# Fitting a nanobody to an acidic helical surface on a DUF2508 protein

The chemical problem at this site was that acidic side chains lay mixed among aliphatic and aromatic ones on a helical surface. Covering nonpolar groups is generally favorable, but taking a carboxylate out of water is costly unless it gets a hydrogen bond or a positive charge in return. The target was a DUF2508 domain-containing protein from Paenibacillus sp. IHBB 10380, possibly just one domain of it, and the binder was a nanobody (VHH).

Target sequence: MKKTWNSWFKKELEEERAEKRSLYTEVLRARARWEEAVMYFEEASGVEEIDYAIHMLEAAEIKYQMYLKQAKKIGLDRSQIYDVEESAV

Starting nanobody: QVQLQESGGGLVQPGGSLRLSCAASGSISSFSSLGWYRQDPGKGRELVALIAKFGMTVYAGSVKGRFTISRDNAKNTVYLEMSSLKPEDTAVYYCNARLRSGDGDVTQFWGQGTQVTVSS

In silico complex, binder last:
């Protein structure tokens, strides 16, 4: 019985850490896509490439804000991100 | 229908500064992006600067480091701060707003333009 309770608690902590790590990865991925959109815009020329670049930037911004909002909701901050990232490496 | 009106253009010497304003007749917070374009005679319109809904900005390479776009949602106004102006910056400057619908179509709103002339 005592081992069952300790195992359950340990499992719950690992699941929480995995969820935070996954969200951290999505924030980093969304940031990278925003940086890609900025770089694509700086290289774009002509009407069609500029319109595509604007679309990329608008989409990247929305996605980044979405993941930041989720991160804030679960209390993920820079110190928790650092601990989770160090574990993953 | 949202109406956009630019102001702040004029004649300035090389190296000078100007601040353009774009006043909207309604809320600007719902637009997917707001921007400034410019057009030389005989050429197409060129994007100068754009600010997205949550504040991400991009600039044309020719103005990066010299121009700054900003927005004030409370005043329904978009700004373009221009510094270190060059004769090549001479153009009609247009304010633009982009509204993306639920089906993905983009509706654009344009101001009438304000002339900026950089000449000694």
């Amino acid at each position: 019985m005592k081992k069952t309770w300790n195992s359950w608690f340990k499992k719950e902590l690992e699941e929480e850490r995995a969820e935070k790590r996954s969200l951290y990865t999505e924030v980093l991925r969304a940031r990278a896509r925003w940086e890609e959109a900025v770089m694509y815009f700086e290289e774009a020329s002509g009407v069609e490439e500029i319109d595509y670049a604007i679309h990329m930037l608008e989409a990247a911004e929305i996605k980044y804000q979405m993941y930041l909002k989720q991160a804030k909701k679960i209390g993920l901050d820079r110190s928790q991100i650092y601990d989770v990232e160090e574990s993953a490496v | 229908q949202v109406q956009l009106q630019e102001s702040g253009g004029g004649l300035v010497q090389p190296g000078g500064s100007l601040r353009l304003s774009c006043a909207a007749s309604g809320s600007i917070s719902s637009f997917s992006s707001l921007g400034w374009y410019r057009q030389d005679p005989g050429k197409g319109r060129e994007l100068v600067a754009l600010i997205a809904k949550f504040g991400m900005t991009v600039y044309a390479g020719s103005v990066k480091g010299r121009f700054t776009i900003s927005r004030d949602n409370a005043k329904n106004t978009v700004y373009l701060e221009m510094s270190s102006l060059k004769p090549e910056d001479t153009a009609v400057y247009y304010c633009n707003a982009r509204l993306r619908s639920g089906d993905g179509d983009v509706t654009q709103f344009w101001g009438q333009g304000t002339q900026v002339t950089v000449s000694s």

All structures and binding effects here were computed, not measured, and may be mistaken. Residues are numbered sequentially along each chain, not by an antibody scheme. Mutations were always in the binder, and each design was built on and compared with the baseline, meaning the best sequence up to that point.

## Design 1: Ser32 to Arg

The mutation was Ser32 to Arg in CDR1, and the predicted effect was a looser hold on the target. The serine had hydrogen-bonded to target Glu58 and rested against it. Arginine beside a glutamate sounds attractive, but this variant could not be placed reliably, perhaps because the long side chain lacked room. It was dropped.

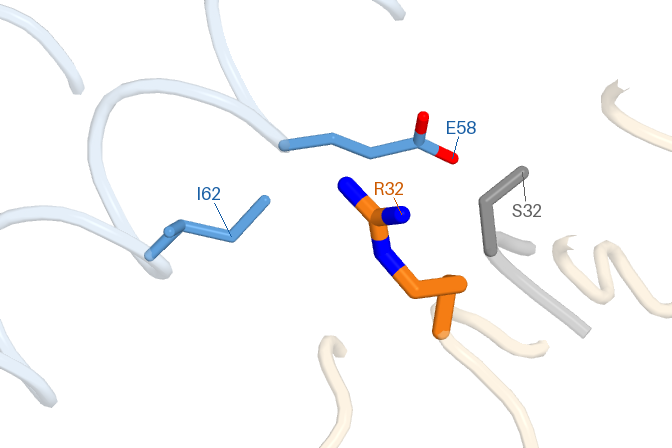
Ser32 to Arg near target Glu58 and Ile62, with the old side chain in gray, the new one in orange and target residues in blue. Here and below, any dashes link polar atoms that lie close in one sampled model; the text follows the consensus of the predictions, so the two can differ.

## Design 2: Arg100 to Gly

With Arg100 changed to Gly in CDR3, the nanobody was predicted to bind about as strongly as before. The salt bridge from Arg100 to target Glu58 disappeared, as did Ser32's hydrogen bond to that residue. Meanwhile, binder Arg98 gained a hydrogen bond to target His55 and binder Val106 settled against the same histidine, which may have compensated. The baseline stayed.

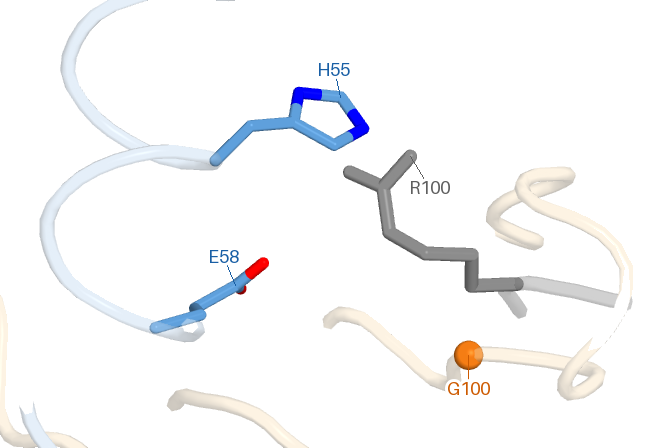
Arg100 to Gly, shown with target His55 and Glu58.

## Design 3: Phe54 to Gly

Next came Phe54 to Gly in CDR2, which gave a weaker predicted binder than the baseline. Phe54 had lain against target Glu61 and Gln65 while its backbone hydrogen-bonded to Glu61. Glycine removes the side chain and makes a loop floppier, and either could explain why no dependable binding geometry emerged. It was not kept.

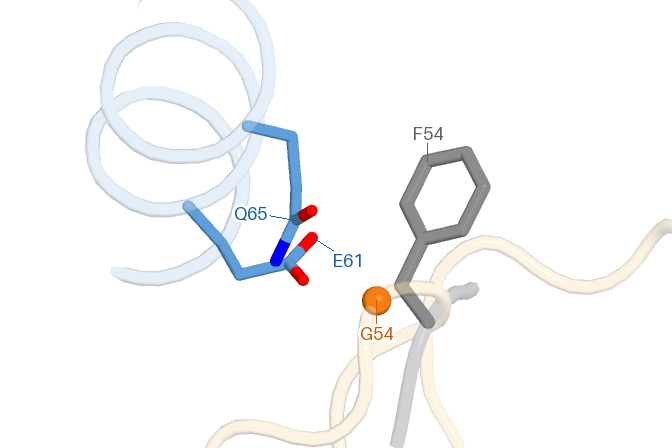
Phe54 to Gly beside target Glu61 and Gln65.

## Design 4: Tyr59 to Asp, Arg98 to Val

The mutations were Tyr59 to Asp in CDR2 and Arg98 to Val in CDR3, and the modelled grip loosened. Tyr59 had only grazed target Phe41, whereas Arg98 had formed salt bridges with target Asp51 and Glu58 and leaned on Ile54. The variant's placement was uncertain. Losing a positive charge and adding a negative one plausibly suited this acidic surface poorly, but the two effects could not be separated. Both were discarded.

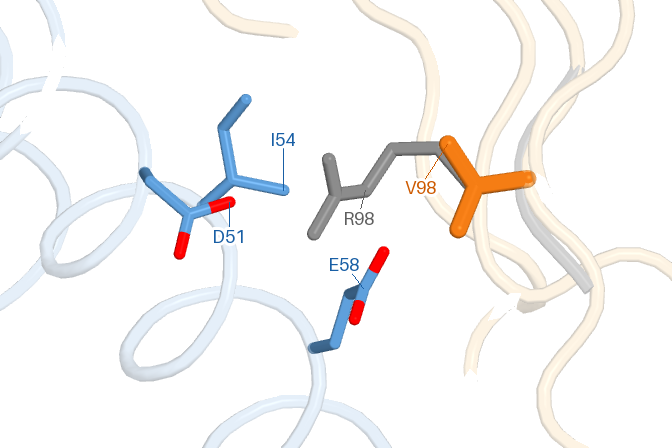
Arg98 to Val near target Asp51, Ile54 and Glu58, with the variant laid onto the earlier design's pose.

## Design 5: Phe54 to Ser, Tyr59 to Lys

With Phe54 changed to Ser and Tyr59 to Lys, binding was expected to be much weaker. No convincing complex was found. Serine, like glycine, was probably too short to cover target Glu61 and Gln65, although losing the tyrosine near target Phe41 could also have mattered. Neither mutation went forward.

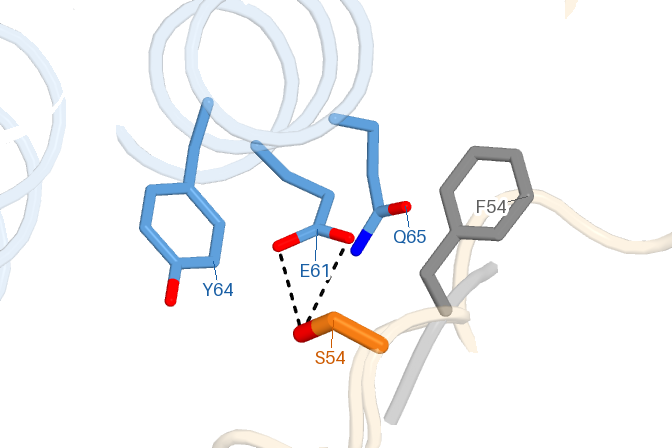
Phe54 to Ser with target Glu61, Tyr64 and Gln65.

## Design 6: Ser32 to Asn

Here Ser32 to Asn was evaluated, and the result was about as tight a predicted binder as the baseline. Asparagine still touched target Glu58 but did not reproduce the serine's hydrogen bond. That bond therefore seemed dispensable, at least with a compact polar replacement. The baseline kept its serine.

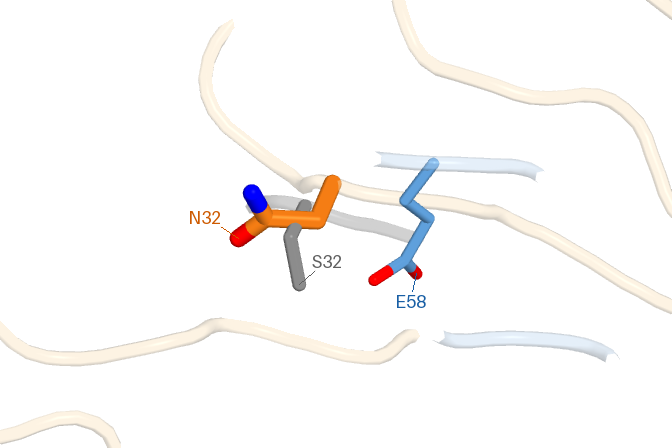
Ser32 to Asn next to target Glu58.

## Design 7: Arg98 to Gln, Arg100 to Gly

The changes were Arg98 to Gln and Arg100 to Gly, and the computed hold was looser. Both arginines had paired with target Glu58, and Arg98 also with Asp51; without them the binder's position was unresolved. Since Arg100 to Gly alone had been neutral, the loss pointed to Arg98, or to removing both charges at once. The pair was set aside.

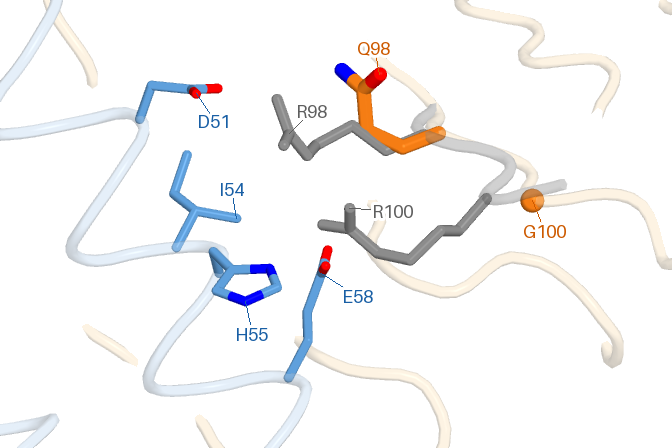
Arg98 to Gln and Arg100 to Gly, laid onto the earlier design's pose, with target Asp51, Ile54, His55 and Glu58.

## Design 8: Ser32 to Asn, Arg98 to Phe

With Ser32 changed to Asn and Arg98 to Phe, the nanobody was predicted to bind less strongly, and it had no well-defined docking position. Asn32 had been tolerated alone, making Phe98 the likelier cause. A phenyl ring might cover target Ile54, but it cannot replace arginine's salt bridges to Asp51 and Glu58. The baseline was unchanged.

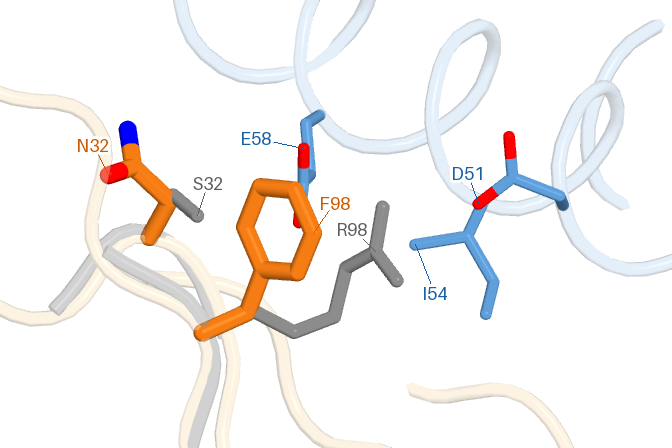
Arg98 to Phe and Ser32 to Asn, laid onto the earlier design's pose, near target Asp51, Ile54 and Glu58.

## Design 9: Ala52 to Tyr

The mutation under test was Ala52 to Tyr in CDR2, which made a far weaker predicted binder. Alanine had only brushed target Glu61, and with tyrosine no trustworthy arrangement was obtained. A large, rigid ring probably did not fit between the loop and the helix. It was dropped.

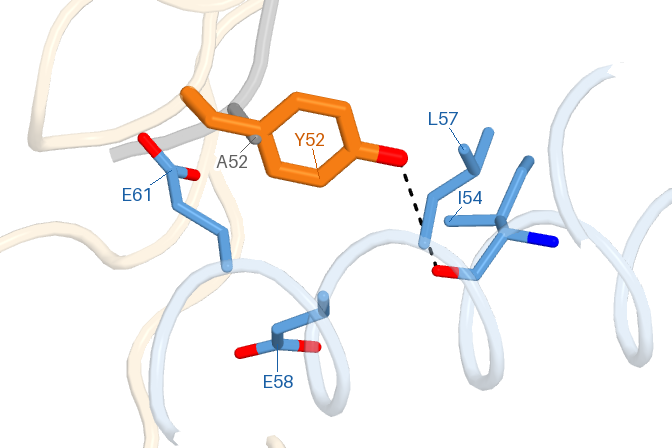
Ala52 to Tyr among target Ile54, Leu57, Glu58 and Glu61.

## Design 10: Gly102 to Asp, Val106 to Ala

The mutations were Gly102 to Asp and Val106 to Ala, both in CDR3, and the predicted hold tightened. Neither original residue had touched the target consistently. Asp102 still did not, and Ala106 just grazed target Asp51. Target Glu58 even lost its hydrogen bond from binder Ser32 and its salt bridge from binder Arg98. These contacts did not explain the gain, and neither mutation was tested alone. Both entered the new baseline.

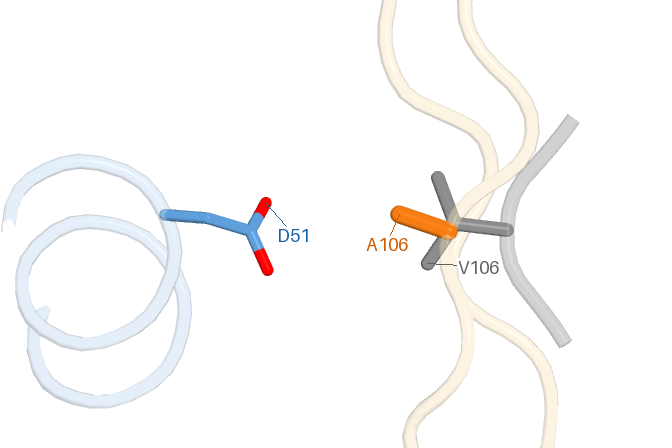
Val106 to Ala near target Asp51.

## Design 11: Gly55 to Arg, Met56 to Arg

With Gly55 and Met56 in CDR2 both changed to Arg, binding was predicted to be much weaker. Both backbones had hydrogen-bonded to target Glu61, and Met56 had rested on Trp34 and Glu61. The variant had no credible binding mode. Replacing glycine may have strained the turn, or arginine may have been a poor substitute for nonpolar methionine. Neither was retained.

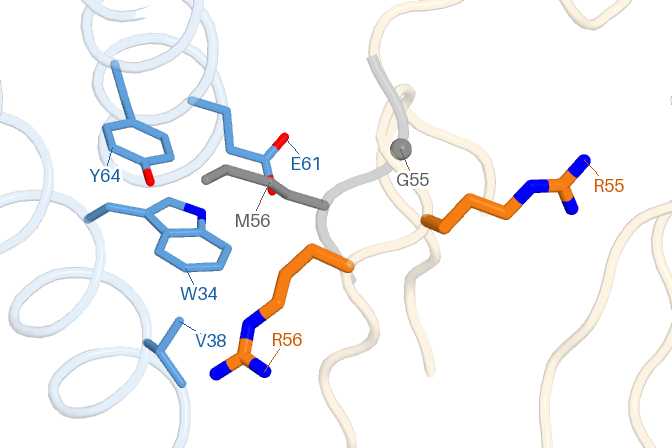
Met56 to Arg and Gly55 to Arg, with target Trp34, Val38, Glu61 and Tyr64.

## Design 12: Ala52 to Trp, Arg100 to Lys

This design combined Ala52 to Trp with Arg100 to Lys and was a much looser modelled binder. In the current baseline, Ala52 sat against target Glu61, while Arg100 bridged target Asp51 and Glu58 and contacted His55. The variant could not be positioned with confidence. Tryptophan probably crowded the site as tyrosine had, though lysine, which lacks arginine's forked end, may have contributed. Both were rejected.

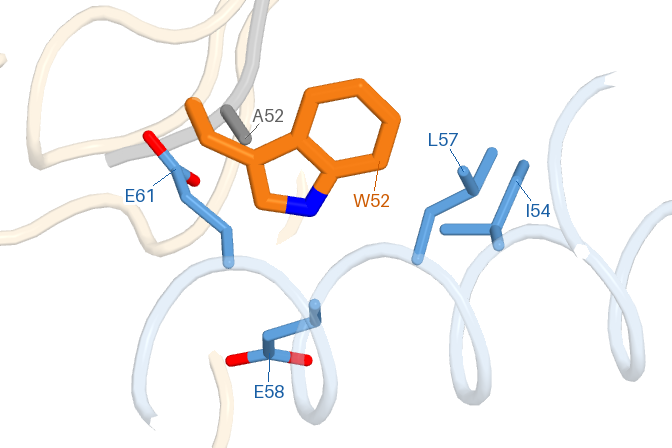
Ala52 to Trp among target Ile54, Leu57, Glu58 and Glu61.

## Design 13: Arg100 to His, Gly104 to Thr

The changes were Arg100 to His and Gly104 to Thr in CDR3, and the computed hold became far looser, with no reliable complex to inspect. Histidine is shorter than arginine and mostly neutral, so it was unlikely to span target Asp51 and Glu58. Gly104 had lightly touched target His55, and a branched residue there might also have distorted the loop. The baseline stood.

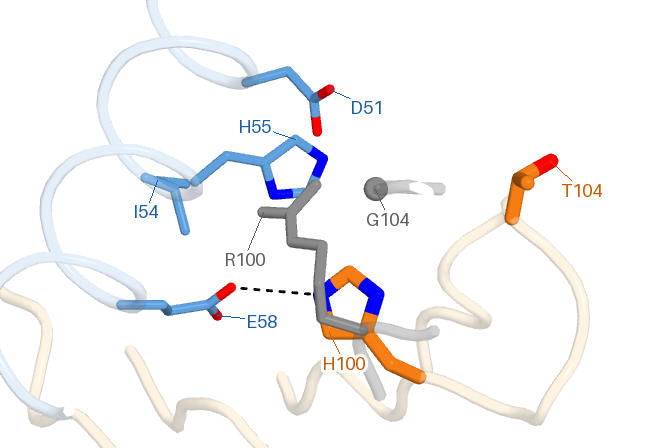
Arg100 to His and Gly104 to Thr near target Asp51, Ile54, His55 and Glu58.

## Design 14: Ser32 to Leu, Arg98 to Tyr

With Ser32 changed to Leu and Arg98 to Tyr, the nanobody was expected to bind far less strongly, and its placement was doubtful. Ser32 had touched target Glu58, and Arg98 had paired with target Asp51 while lying on Ile54. Both replacements put uncharged bulk near carboxylates, a plausible penalty that could not be assigned to either alone. They were discarded.

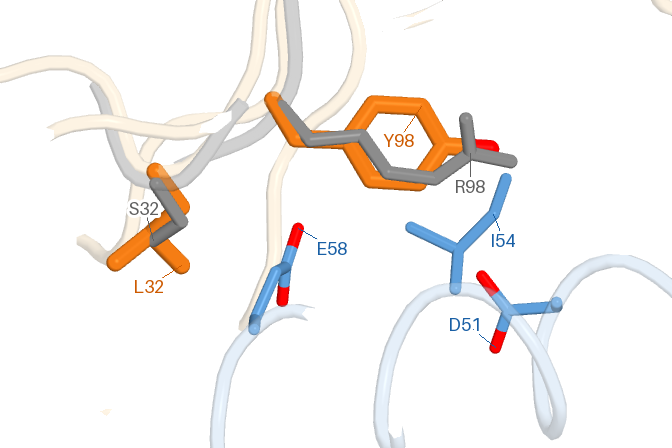
Arg98 to Tyr and Ser32 to Leu, laid onto the earlier design's pose, with target Asp51, Ile54 and Glu58.

## Design 15: Ala52 to Leu

Here Ala52 to Leu was evaluated, and it gave a tighter predicted binder than the baseline. Alanine had reached only target Glu61, whereas leucine also nestled against Trp34, Leu57 and Glu58. Binder Val58 traded its contact with target Val38 for one with Trp34. Leucine apparently filled a partly nonpolar hollow that was too cramped for aromatic rings. This became the baseline.

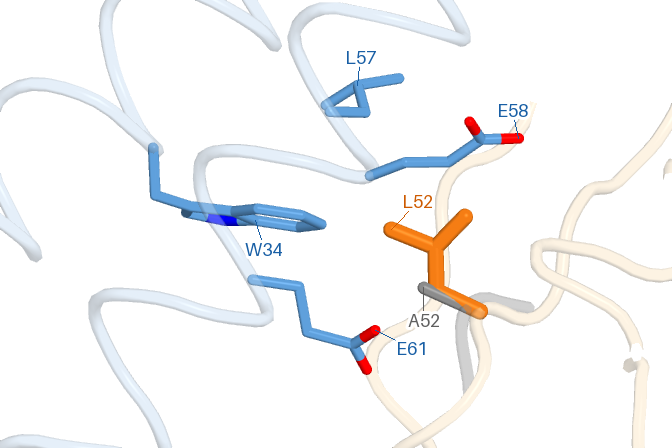
Ala52 to Leu with target Trp34, Leu57, Glu58 and Glu61.

## Design 16: Ser33 to Asn, Arg100 to Ile

The mutations were Ser33 to Asn in CDR1 and Arg100 to Ile, and the predicted hold loosened. Asn33 preserved the serine's hydrogen bond to target Glu58. Ile100 only skimmed Glu58, giving up the salt bridges to it and Asp51 and the contact with His55. Binder Ser32 also left target Glu58, and binder Arg98 left target Ile54. Arg100 may have mattered more now that it reached Asp51 than in design 2, but it was not tested alone here. Neither mutation was kept.

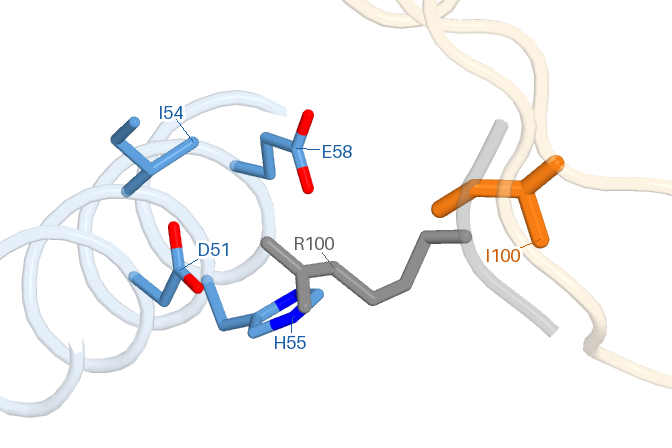
Arg100 to Ile near target Asp51, Ile54, His55 and Glu58.

## Design 17: Leu52 to Thr, Met56 to Trp

With Leu52 changed to Thr and Met56 to Trp, modelled binding was weaker. Threonine still touched target Leu57 and Glu61 and added a hydrogen bond to Glu61, but no longer reached Trp34 or Glu58. Trp56 kept methionine's contacts with target Trp34, Glu61 and Tyr64 but lost the backbone hydrogen bond to Glu61. Binder Val58 also came off Trp34. Either mutation could have been responsible, and the baseline remained.

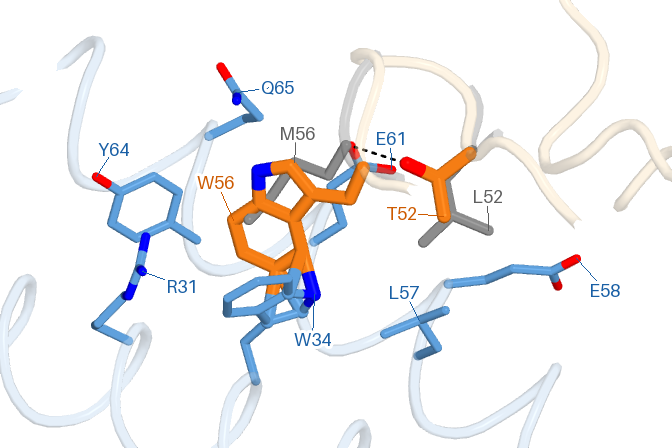
Met56 to Trp and Leu52 to Thr, with target residues including Trp34, Leu57, Glu61 and Tyr64.

## Design 18: Leu52 to Ala, Ala106 to Thr

This design paired Leu52 to Ala with Ala106 to Thr and was a far weaker predicted binder. Position 52 shrank back to a glancing contact with target Glu61, and binder Val58 returned from target Trp34 to Val38. Thr106 hydrogen-bonded to target His55, where alanine had grazed Asp51. Given design 15, emptying the hollow probably explained at least part of the loss. Both mutations were dropped.

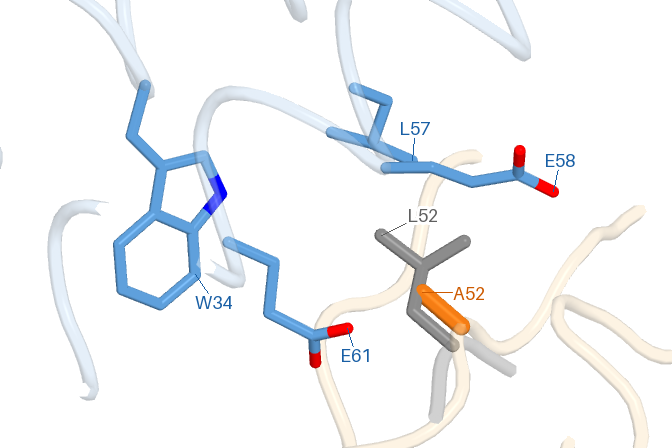
Leu52 to Ala with target Trp34, Leu57, Glu58 and Glu61.

## Design 19: Phe31 to Met, Phe54 to Gln

The changes were Phe31 to Met in CDR1 and Phe54 to Gln, and the computed hold was tighter. Position 31 had no consistent target contact before or after. Gln54 kept the backbone hydrogen bond to target Glu61 and still lay against Glu61 and Gln65, though no longer Ile62. Binder Arg100 added a hydrogen bond to the backbone of target Asp51. Unlike glycine or serine, glutamine may have offered enough length for this polar patch, but Met31 could have helped indirectly. Both were carried forward.

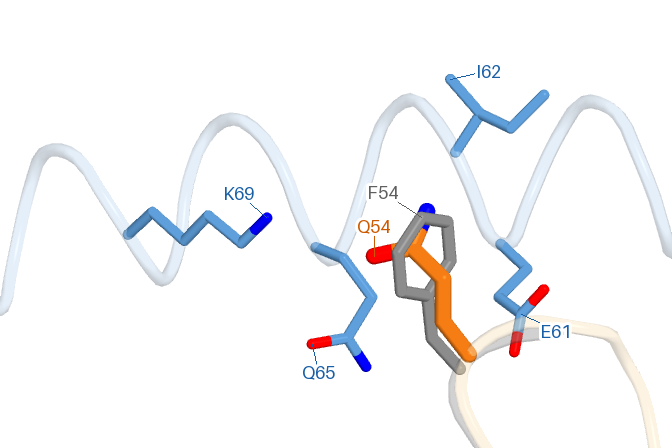
Phe54 to Gln near target Glu61, Ile62, Gln65 and Lys69.

## What this target wants from a binder

Design 19 was the best overall, carrying Met31, Leu52, Gln54, Asp102 and Ala106. It was predicted to bind far better than the starting nanobody, although confidence in its interface was only moderate.

Final nanobody: QVQLQESGGGLVQPGGSLRLSCAASGSISSMSSLGWYRQDPGKGRELVALILKQGMTVYAGSVKGRFTISRDNAKNTVYLEMSSLKPEDTAVYYCNARLRSDDGDATQFWGQGTQVTVSS

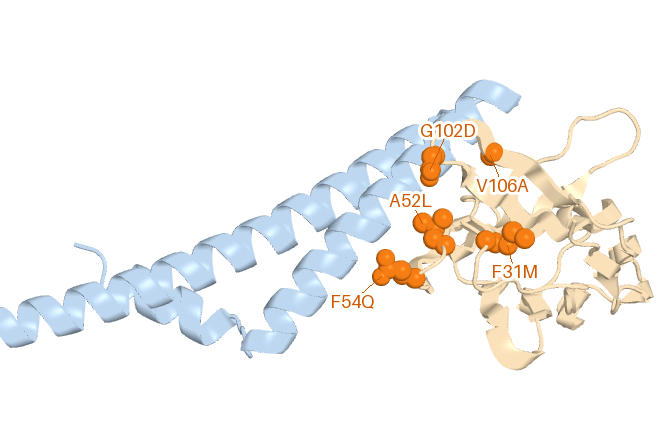
The whole final complex, with the target in pale blue, the binder in pale orange and side chains that differ from the start as orange spheres.

The predictions favored a CDR2 that covered the nonpolar surface while its backbone, from binder Lys53 to Met56, hydrogen-bonded to target Glu61. The clearest single gain was a medium-sized aliphatic residue, leucine, at binder position 52, against target Trp34 and Leu57. Position 54 did best with a long side chain, Phe or Gln, and Gly55 and Met56 were best left alone. Binder Leu47, Leu50 and Val58 covered target Phe41, Ile54 and Leu57, and binder Lys64 paired with target Glu42, but these were never varied.

In CDR3, the predictions favored arginine at 98 and 100, facing target Asp51 and Glu58. Every design lacking Arg98 fared worse, though always with a second mutation. Arg100 was dispensable at first, but later designs that replaced it, also in pairs, all lost ground. Asp102 and Ala106 helped together for unclear reasons, and binder position 32 suited a small polar residue.

The computed results argued against aromatic rings at 52, very short side chains at 54, uncharged residues at 98, and arginines added at 32 or at 55 and 56 merely because an acid was nearby.